User: The target is a WXG100 family type VII secretion target from Chloroflexota: MAYDEPAMRRLIHLPEAVQAYRRGLEEETPQRLGMEVRRALLEELPTLWTGEAAQGYLEEAQRRLEIFQRWLVEGQHLSRAIAAGEERIAQVVAEVEQMLRSLPDPTL

The starting design is a 76-residue minibinder: SKFLKAAEEYKKKDFGLAELNEYLDLDSSGLPKSVQEILDFYRGIKKKHKKIRKGPFKPLDFFAAPGEKAEKKAKQ

The two are predicted to dock like this:
Amino acid sequence: MAYDEPAMRRLIHLPEAVQAYRRGLEEETPQRLGMEVRRALLEELPTLWTGEAAQGYLEEAQRRLEIFQRWLVEGQHLSRAIAAGEERIAQVVAEVEQMLRSLPDPTL
Amino acid sequence: SKFLKAAEEYKKKDFGLAELNEYLDLDSSGLPKSVQEILDFYRGIKKKHKKIRKGPFKPLDFFAAPGEKAEKKAKQ
Repeated sequence: MAYDEPAMRRLIHLPEAVQAYRRGLEEETPQRLGMEVRRALLEELPTLWTGEAAQGYLEEAQRRLEIFQRWLVEGQHLSRAIAAGEERIAQVVAEVEQMLRSLPDPTL
Repeated sequence: SKFLKAAEEYKKKDFGLAELNEYLDLDSSGLPKSVQEILDFYRGIKKKHKKIRKGPFKPLDFFAAPGEKAEKKAKQ
């Protein structure tokens, strides 16, 4: 089987790429967005509105907050799944490094 | 509308995927099976993340805050 050597050499840096994804998900999703969503849905409404129209809007806003909460929970599950793969990545990269050392080269 | 804007920003965030995407886009046929398996694992995570970002919600156009309804049909 002929291996793609350039691609295999790039894989040595796969762990850093996975960490960047994990960090991006953790940094930008749960805390900042949750605060913005809560502020947008709730802070501007209760002081200005009363009655059935305001109640209907608040009920729908609350339902959407529940949907958003599910997004945040699923995001945390994704972050854990990403982390769970990091040990396997280290094993795979070690295998790739060994394979690269075993390939014929002009410096024998 | 602010909720929709925040949700749209969430959908557009790359979440640091730029580097990882270069690996996920590789033609895996020239790579060891263990590599193909781990790349497929992360391809699956990315796909699940995309599904989360599509979340089932609609614009809150029923009872918008004052001013939001004024963004109106005139934009069409």

Where does it sit?

Model: It lies along the target's helices. Binder helix 1 meets target L33, V37 and A40, while helix 2 and its flanking loops follow the target from Y3 to T29. The long helix 3 runs past target V92, I82 and W71 to W49. All structures here are predicted, and every binding outcome is computed from them rather than measured.

User: What does L20P/L26A/I45A do as a first step?

Model: Computed binding goes down sharply. In the parent sequence, the best design so far, binder L20 and I45 both rest on target Y21, with I45 also reaching A81 and I82. The variant has no reliable placement. Proline may disrupt helix 2, and the alanines remove nonpolar bulk, but these effects cannot be separated.

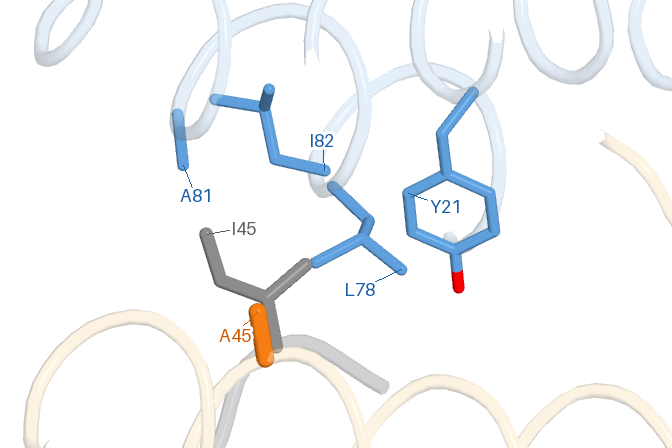
Binder I45A beside target Y21, L78, A81 and I82, with the old side chain gray, the new one orange and target residues blue. Each close-up shows one of several predicted models, with close polar atoms joined by dashes; the text counts only contacts that most of the models share.

User: And A6V/P32A/K48I?

Model: This is a large predicted loss, with no dependable pose. Binder A6 and K48 only graze the target beforehand, whereas P32 nestles against target Y3, M8 and M99. Shrinking that loop contact is one plausible cause.

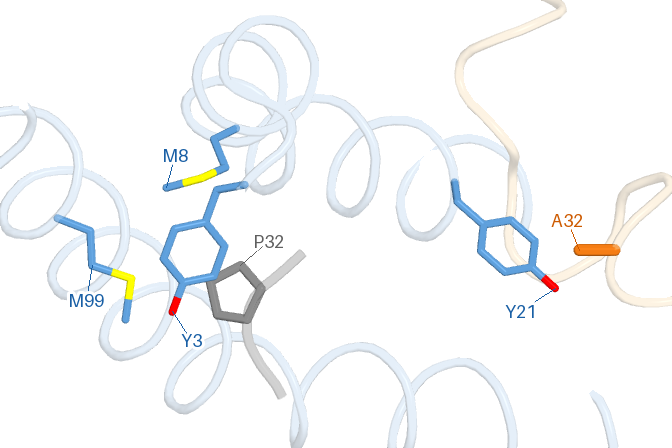
Binder P32A, overlaid on the parent pose, near target Y3, M8 and M99.

User: What about E19L/E22K/Y42K?

Model: Predicted affinity falls steeply, and the binder's position becomes uncertain. Binder Y42 normally sits among target V18, I82, G85 and I89. A charged lysine probably suits that nonpolar patch poorly, though replacing the two glutamates may also contribute.

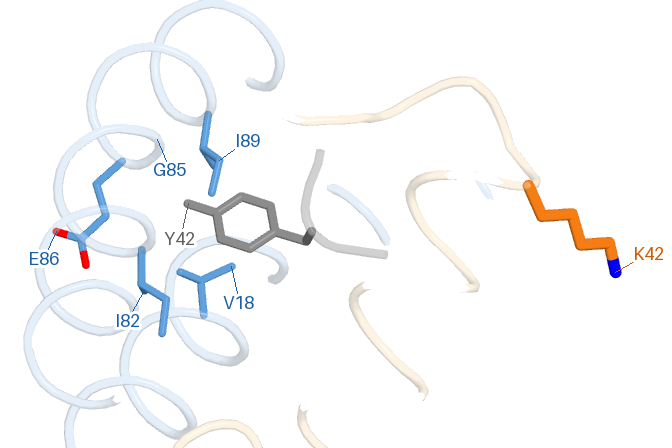
Binder Y42K, overlaid on the parent pose, with target V18, I82, G85 and I89.

User: How does Y10F/L31V fare?

Model: It brings a large predicted loss. In the parent sequence, Y10 touches target L33 and W71, and binder L31 touches target A7 and L11. The edits remove a hydroxyl and shorten a side chain, but without a trustworthy pose, contacts cannot show which matters.

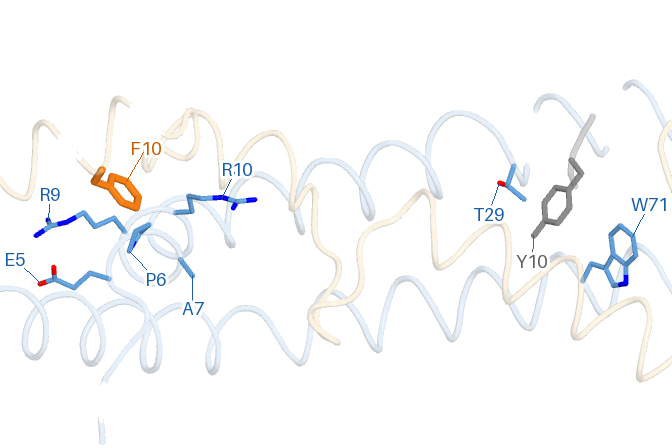
Binder Y10F, overlaid on the parent pose, with target residues including T29 and W71.

User: What happens with A6S/Y42F/F57L?

Model: Computed binding goes down. Binder F42 keeps most of tyrosine's packing but cannot hydrogen-bond to the backbone of target I82. Binder position 57 shifts from target W71 to R64 and I67, and binder S6 meets target L33 as binder Y10 leaves it. Any of these could contribute.

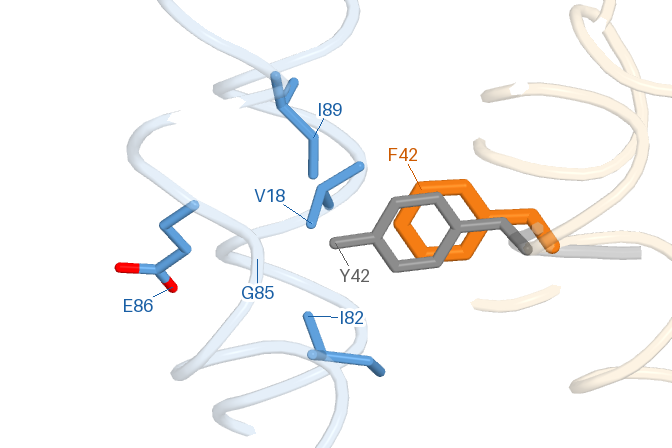
Binder Y42F among target V18, I82, G85 and I89.

User: And K13A/Y23H?

Model: Predicted affinity falls. Binder A13 gives up lysine's salt bridge with target E28. Binder H23 still touches target L11 and L14, but loses A17 and the hydrogen bond to the R10 backbone, perhaps because histidine has less reach.

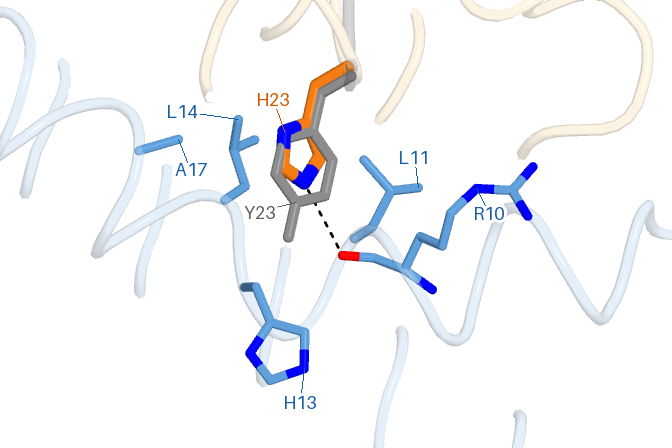
Binder Y23H beside target R10, L11, H13, L14 and A17.

User: What does L26M/V35A/P59Q give?

Model: A predicted gain, so this becomes the parent sequence. Binder Q59 reaches target I67, where proline had no steady contact, and binder F63 picks up target E60 and R64. Binder M26 and A35 make only glancing contact, A35 giving up valine's packing on target L11 and V92. Removing a proline may help helix 3 settle, but no edit is isolated.

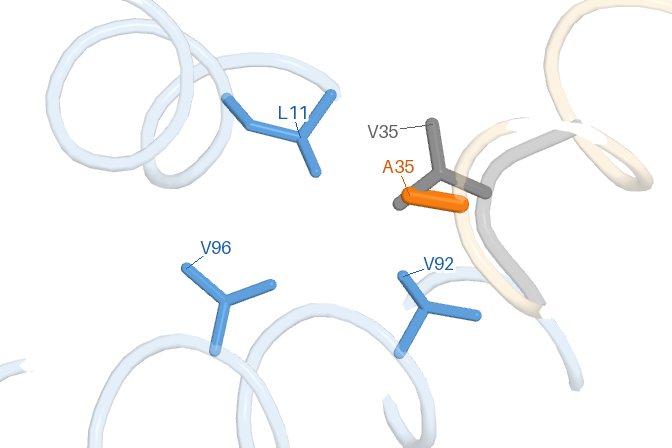
Binder V35A near target L11, V92 and V96.

User: How about E22W/I52V?

Model: Computed binding goes down. Binder W22 trades a salt bridge with target R10 for simple packing. The shorter binder V52 keeps target E74 but loses W71 and L78, suggesting that isoleucine's extra carbon helps span this surface.

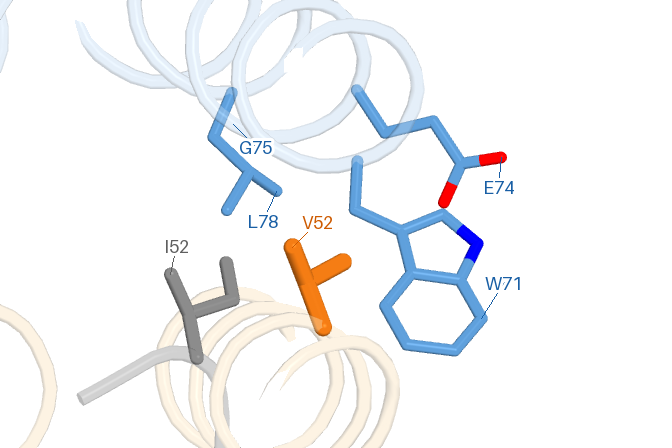
Binder I52V facing target W71, E74, G75 and L78.

User: And the step Q36R/P56I?

Model: Predicted affinity rises, and both edits are carried forward. Binder position 36 makes no lasting contact either way. Position 56 moves from target I67 and W71 to F68 and W71. Isoleucine plausibly fits these aromatic rings well, and it restores a backbone hydrogen-bond donor within the helix.

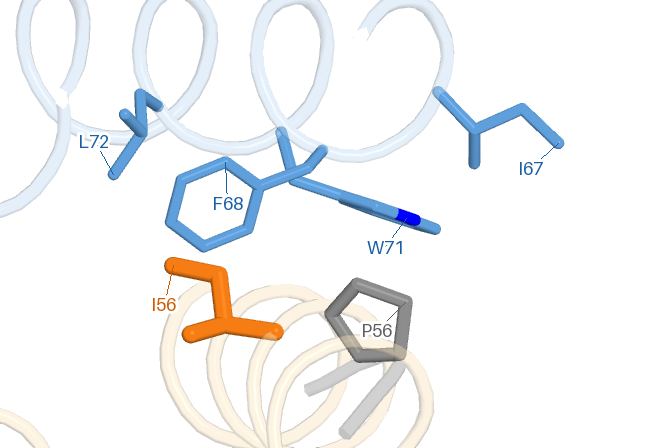
Binder P56I beside target I67, F68, W71 and L72.

User: What comes of Y10H/S34E/I52T?

Model: The result is a predicted loss. Binder E34 replaces a hydrogen bond to target E95 with a nearby like charge. Binder T52 keeps only W71 of the target's W71, E74, G75 and L78 patch, while binder H10 still meets target L33. Repulsion and reduced packing are both likely costs.

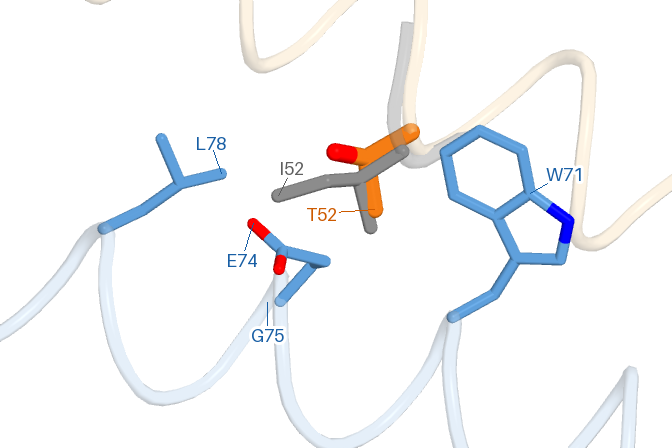
Binder I52T with target W71, E74, G75 and L78.

User: And K13Q/L31Y/F63K?

Model: Computed binding goes far down. By now binder F63 is surrounded by target V37, L41, A61, R64, L65 and F68, and lysine finds no steady hold in that mostly nonpolar pocket. This may be the main cost, although binder Y31 also loses target M8, and binder Q13 loses target E27.

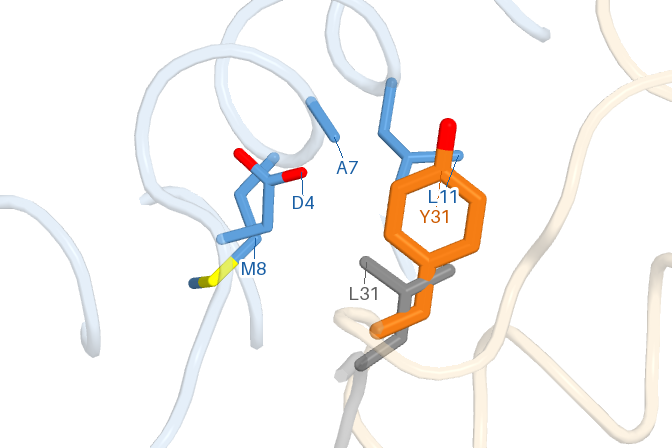
Binder L31Y near target D4, A7, M8 and L11.

User: What does L60T/F62N do?

Model: Predicted affinity falls. Binder F62 lies across target Y57, E60, A61 and R64, with a backbone hydrogen bond to Y57, whereas asparagine retains only R64. Binder T60 also draws back from target F68. Smaller polar side chains seem to cover this region poorly.

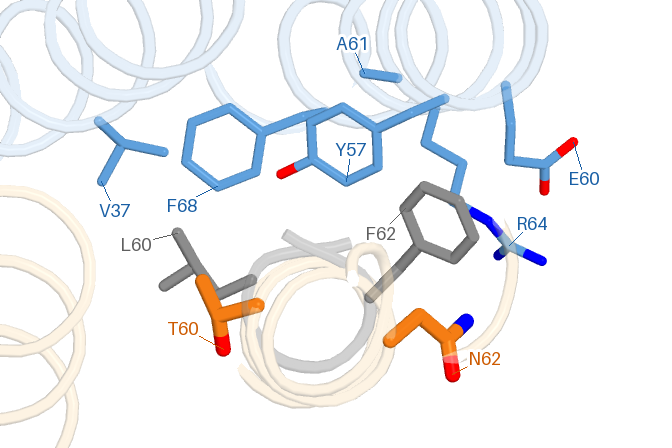
Binder F62N and L60T with target Y57, E60, A61, R64 and F68.

User: How does F15Y/Y23R turn out?

Model: It is a predicted loss. Binder R23 keeps target A17 but loses tyrosine's packing on R10, L11 and L14 and its hydrogen bonds to the target backbone. Binder Y15 slides from target Y21 toward G24 and P30. The original rings probably fit better, though their separate effects are unknown.

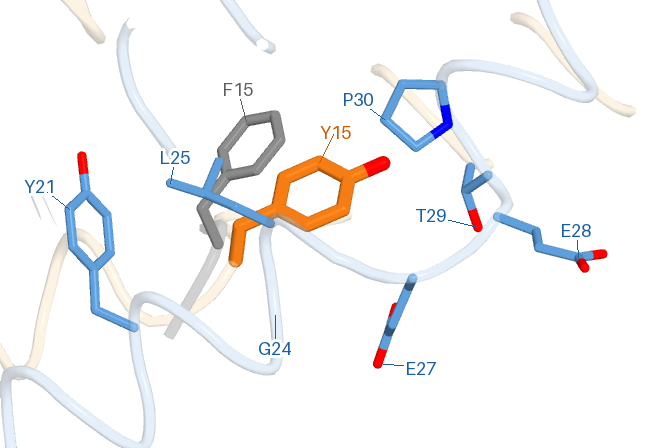
Binder F15Y beside target Y21, G24, L25 and P30.

User: What about K13M/F57D/G67I?

Model: Computed binding goes up, making this the parent sequence. Binder M13 keeps target E27 and adds T29 and P30, while binder I67 reaches target A40. Binder position 57 has no steady contact before or after. Binder G16 also gains a backbone hydrogen bond with target Y21. Added nonpolar contact may explain the gain, but the edits share the credit.

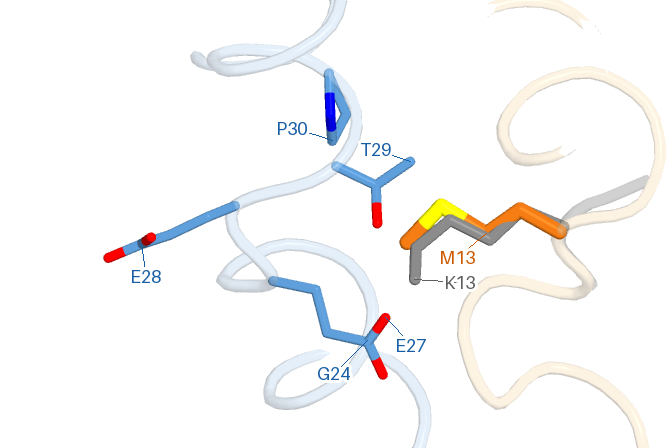
Binder K13M near target E27, E28, T29 and P30.

User: And L39K/F63L?

Model: Predicted affinity falls. Binder K39 loses leucine's contacts with target L11 and L14. Binder L63 reaches only target L41 and A61, suggesting that even a nonpolar replacement can be too small for phenylalanine's pocket.

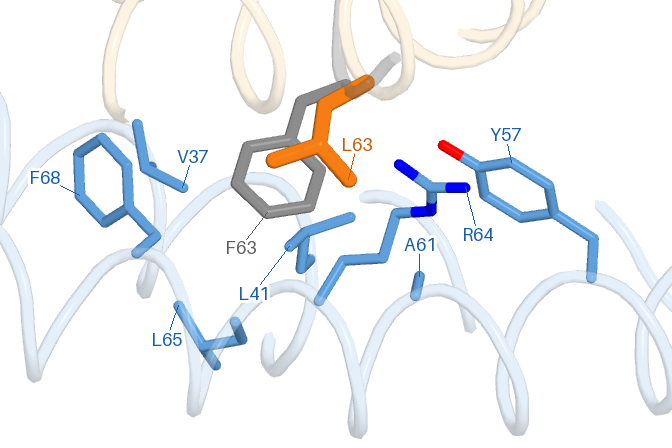
Binder F63L among target V37, L41, A61, R64, L65 and F68.

User: What follows from E22K/A35V/Q59P?

Model: Computed binding is about level, so the parent sequence stays. Binder V35 regains target L11 and V92, while K22 makes no steady contact. Binder P59 keeps target F68 but loses I67 and the hydrogen bond to R64. The effects may cancel, or neither earlier edit at 35 and 59 matters much here.

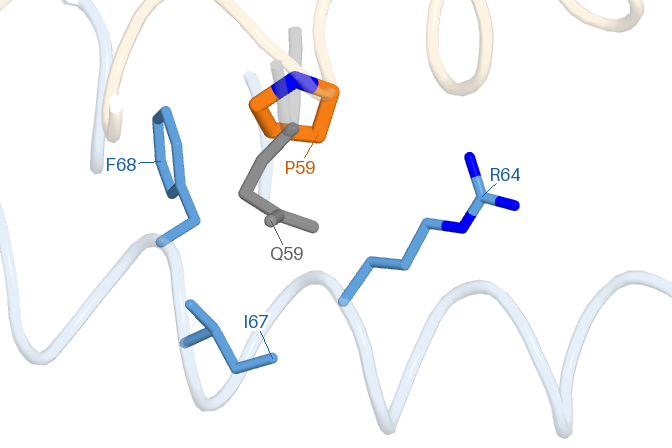
Binder Q59P beside target R64, I67 and F68.

User: And P32I/S34M/G55L?

Model: Predicted affinity hardly moves, and the edits are not kept. Binder I32 retains target Y3 and M99 and adds M8 and E95, so proline itself appears dispensable. Binder M34 exchanges the hydrogen bond to target E95 for packing on Q91 and V92, and binder L55 meets target W71. Losses elsewhere, including binder K48's salt bridge with target E74, may offset these additions.

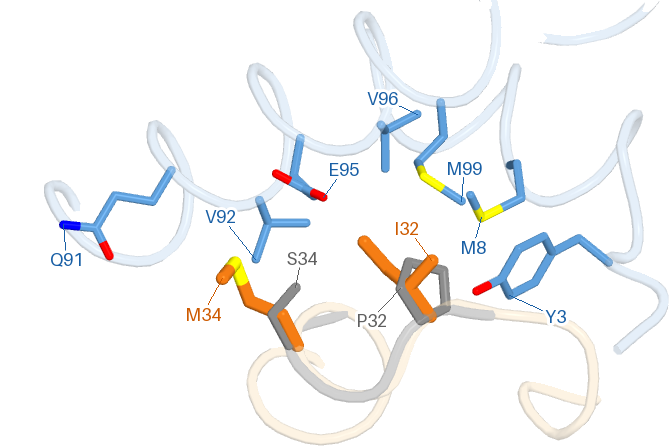
Binder P32I and S34M with target Y3, M8, Q91, V92, E95 and M99.

User: What does Y42L/I67K change?

Model: Computed binding is essentially unchanged, and the parent sequence stands. Binder L42 keeps target V18 and I89 and adds L14, while losing G85 and I82, hydrogen bond included. Binder position 67 switches from target A40 to W49. Nonpolar bulk at 42 therefore seems more important than the hydroxyl, unless K67 compensates.

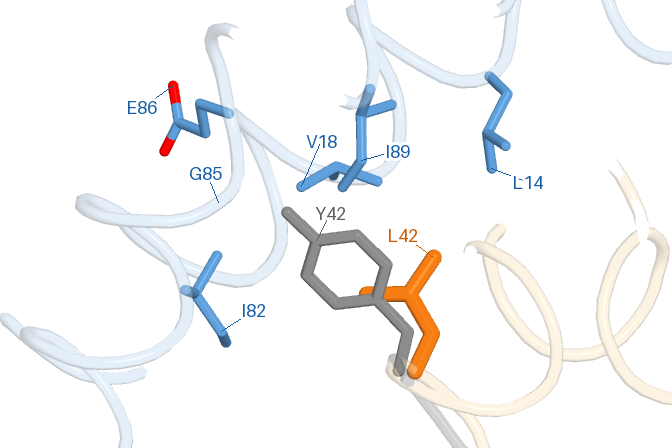
Binder Y42L among target L14, V18, I82, G85 and I89.

User: How about L20Y/G30K/H49L?

Model: That step gives a predicted loss. Binder L49 still touches target Y21 and L78 but cannot make histidine's hydrogen bond to Y21. Binder Y20 shifts from target A17 to V18, while binder K30 preserves the backbone bond with target D4. Disturbance around target Y21, which also loses its bond with binder G16, is a plausible cause.

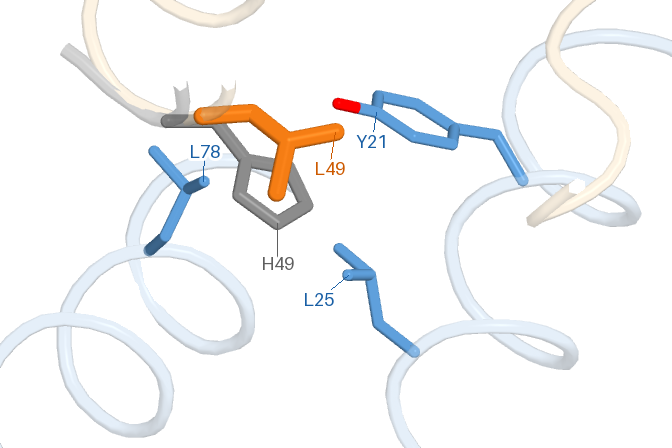
Binder H49L beside target Y21, L25 and L78.

User: Which design is best overall?

Model: The one carrying K13M/L26M/V35A/Q36R/P56I/F57D/P59Q/G67I, with a confidently modelled interface and a large predicted gain over the start: SKFLKAAEEYKKMDFGLAELNEYLDMDSSGLPKSAREILDFYRGIKKKHKKIRKGIDKQLDFFAAPIEKAEKKAKQ

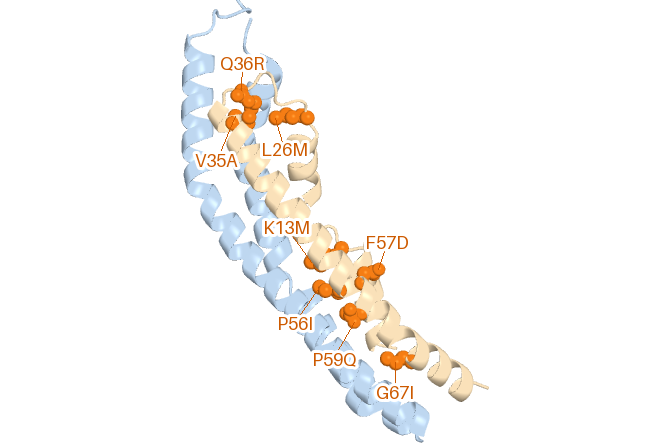
The final complex, with the target pale blue, the binder pale orange and side chains that differ from the start as orange spheres.

User: What does this target want from a binder?

Model: The predictions favor a long nonpolar face, though grouped edits make each position's role an inference. On binder helix 3, that means phenylalanine at 63 for the pocket around target L41 and L65, phenylalanine at 62 against target Y57, and isoleucines at 52 and 56 around target W71. Binder 39 and 60 suit leucine, and 42 takes tyrosine or leucine against target V18 and I89.

Elsewhere, they favor binder M13 near target P30, Y23 and L31 along target L11, and proline or isoleucine at binder 32. Binder F15, L20, I45 and the hydrogen-bonding H49 surround target Y21.

They disfavor lysine at binder 39, 42 or 63, an acidic residue beside target E95, proline at binder 20, and smaller side chains at binder 52, 62 and 63.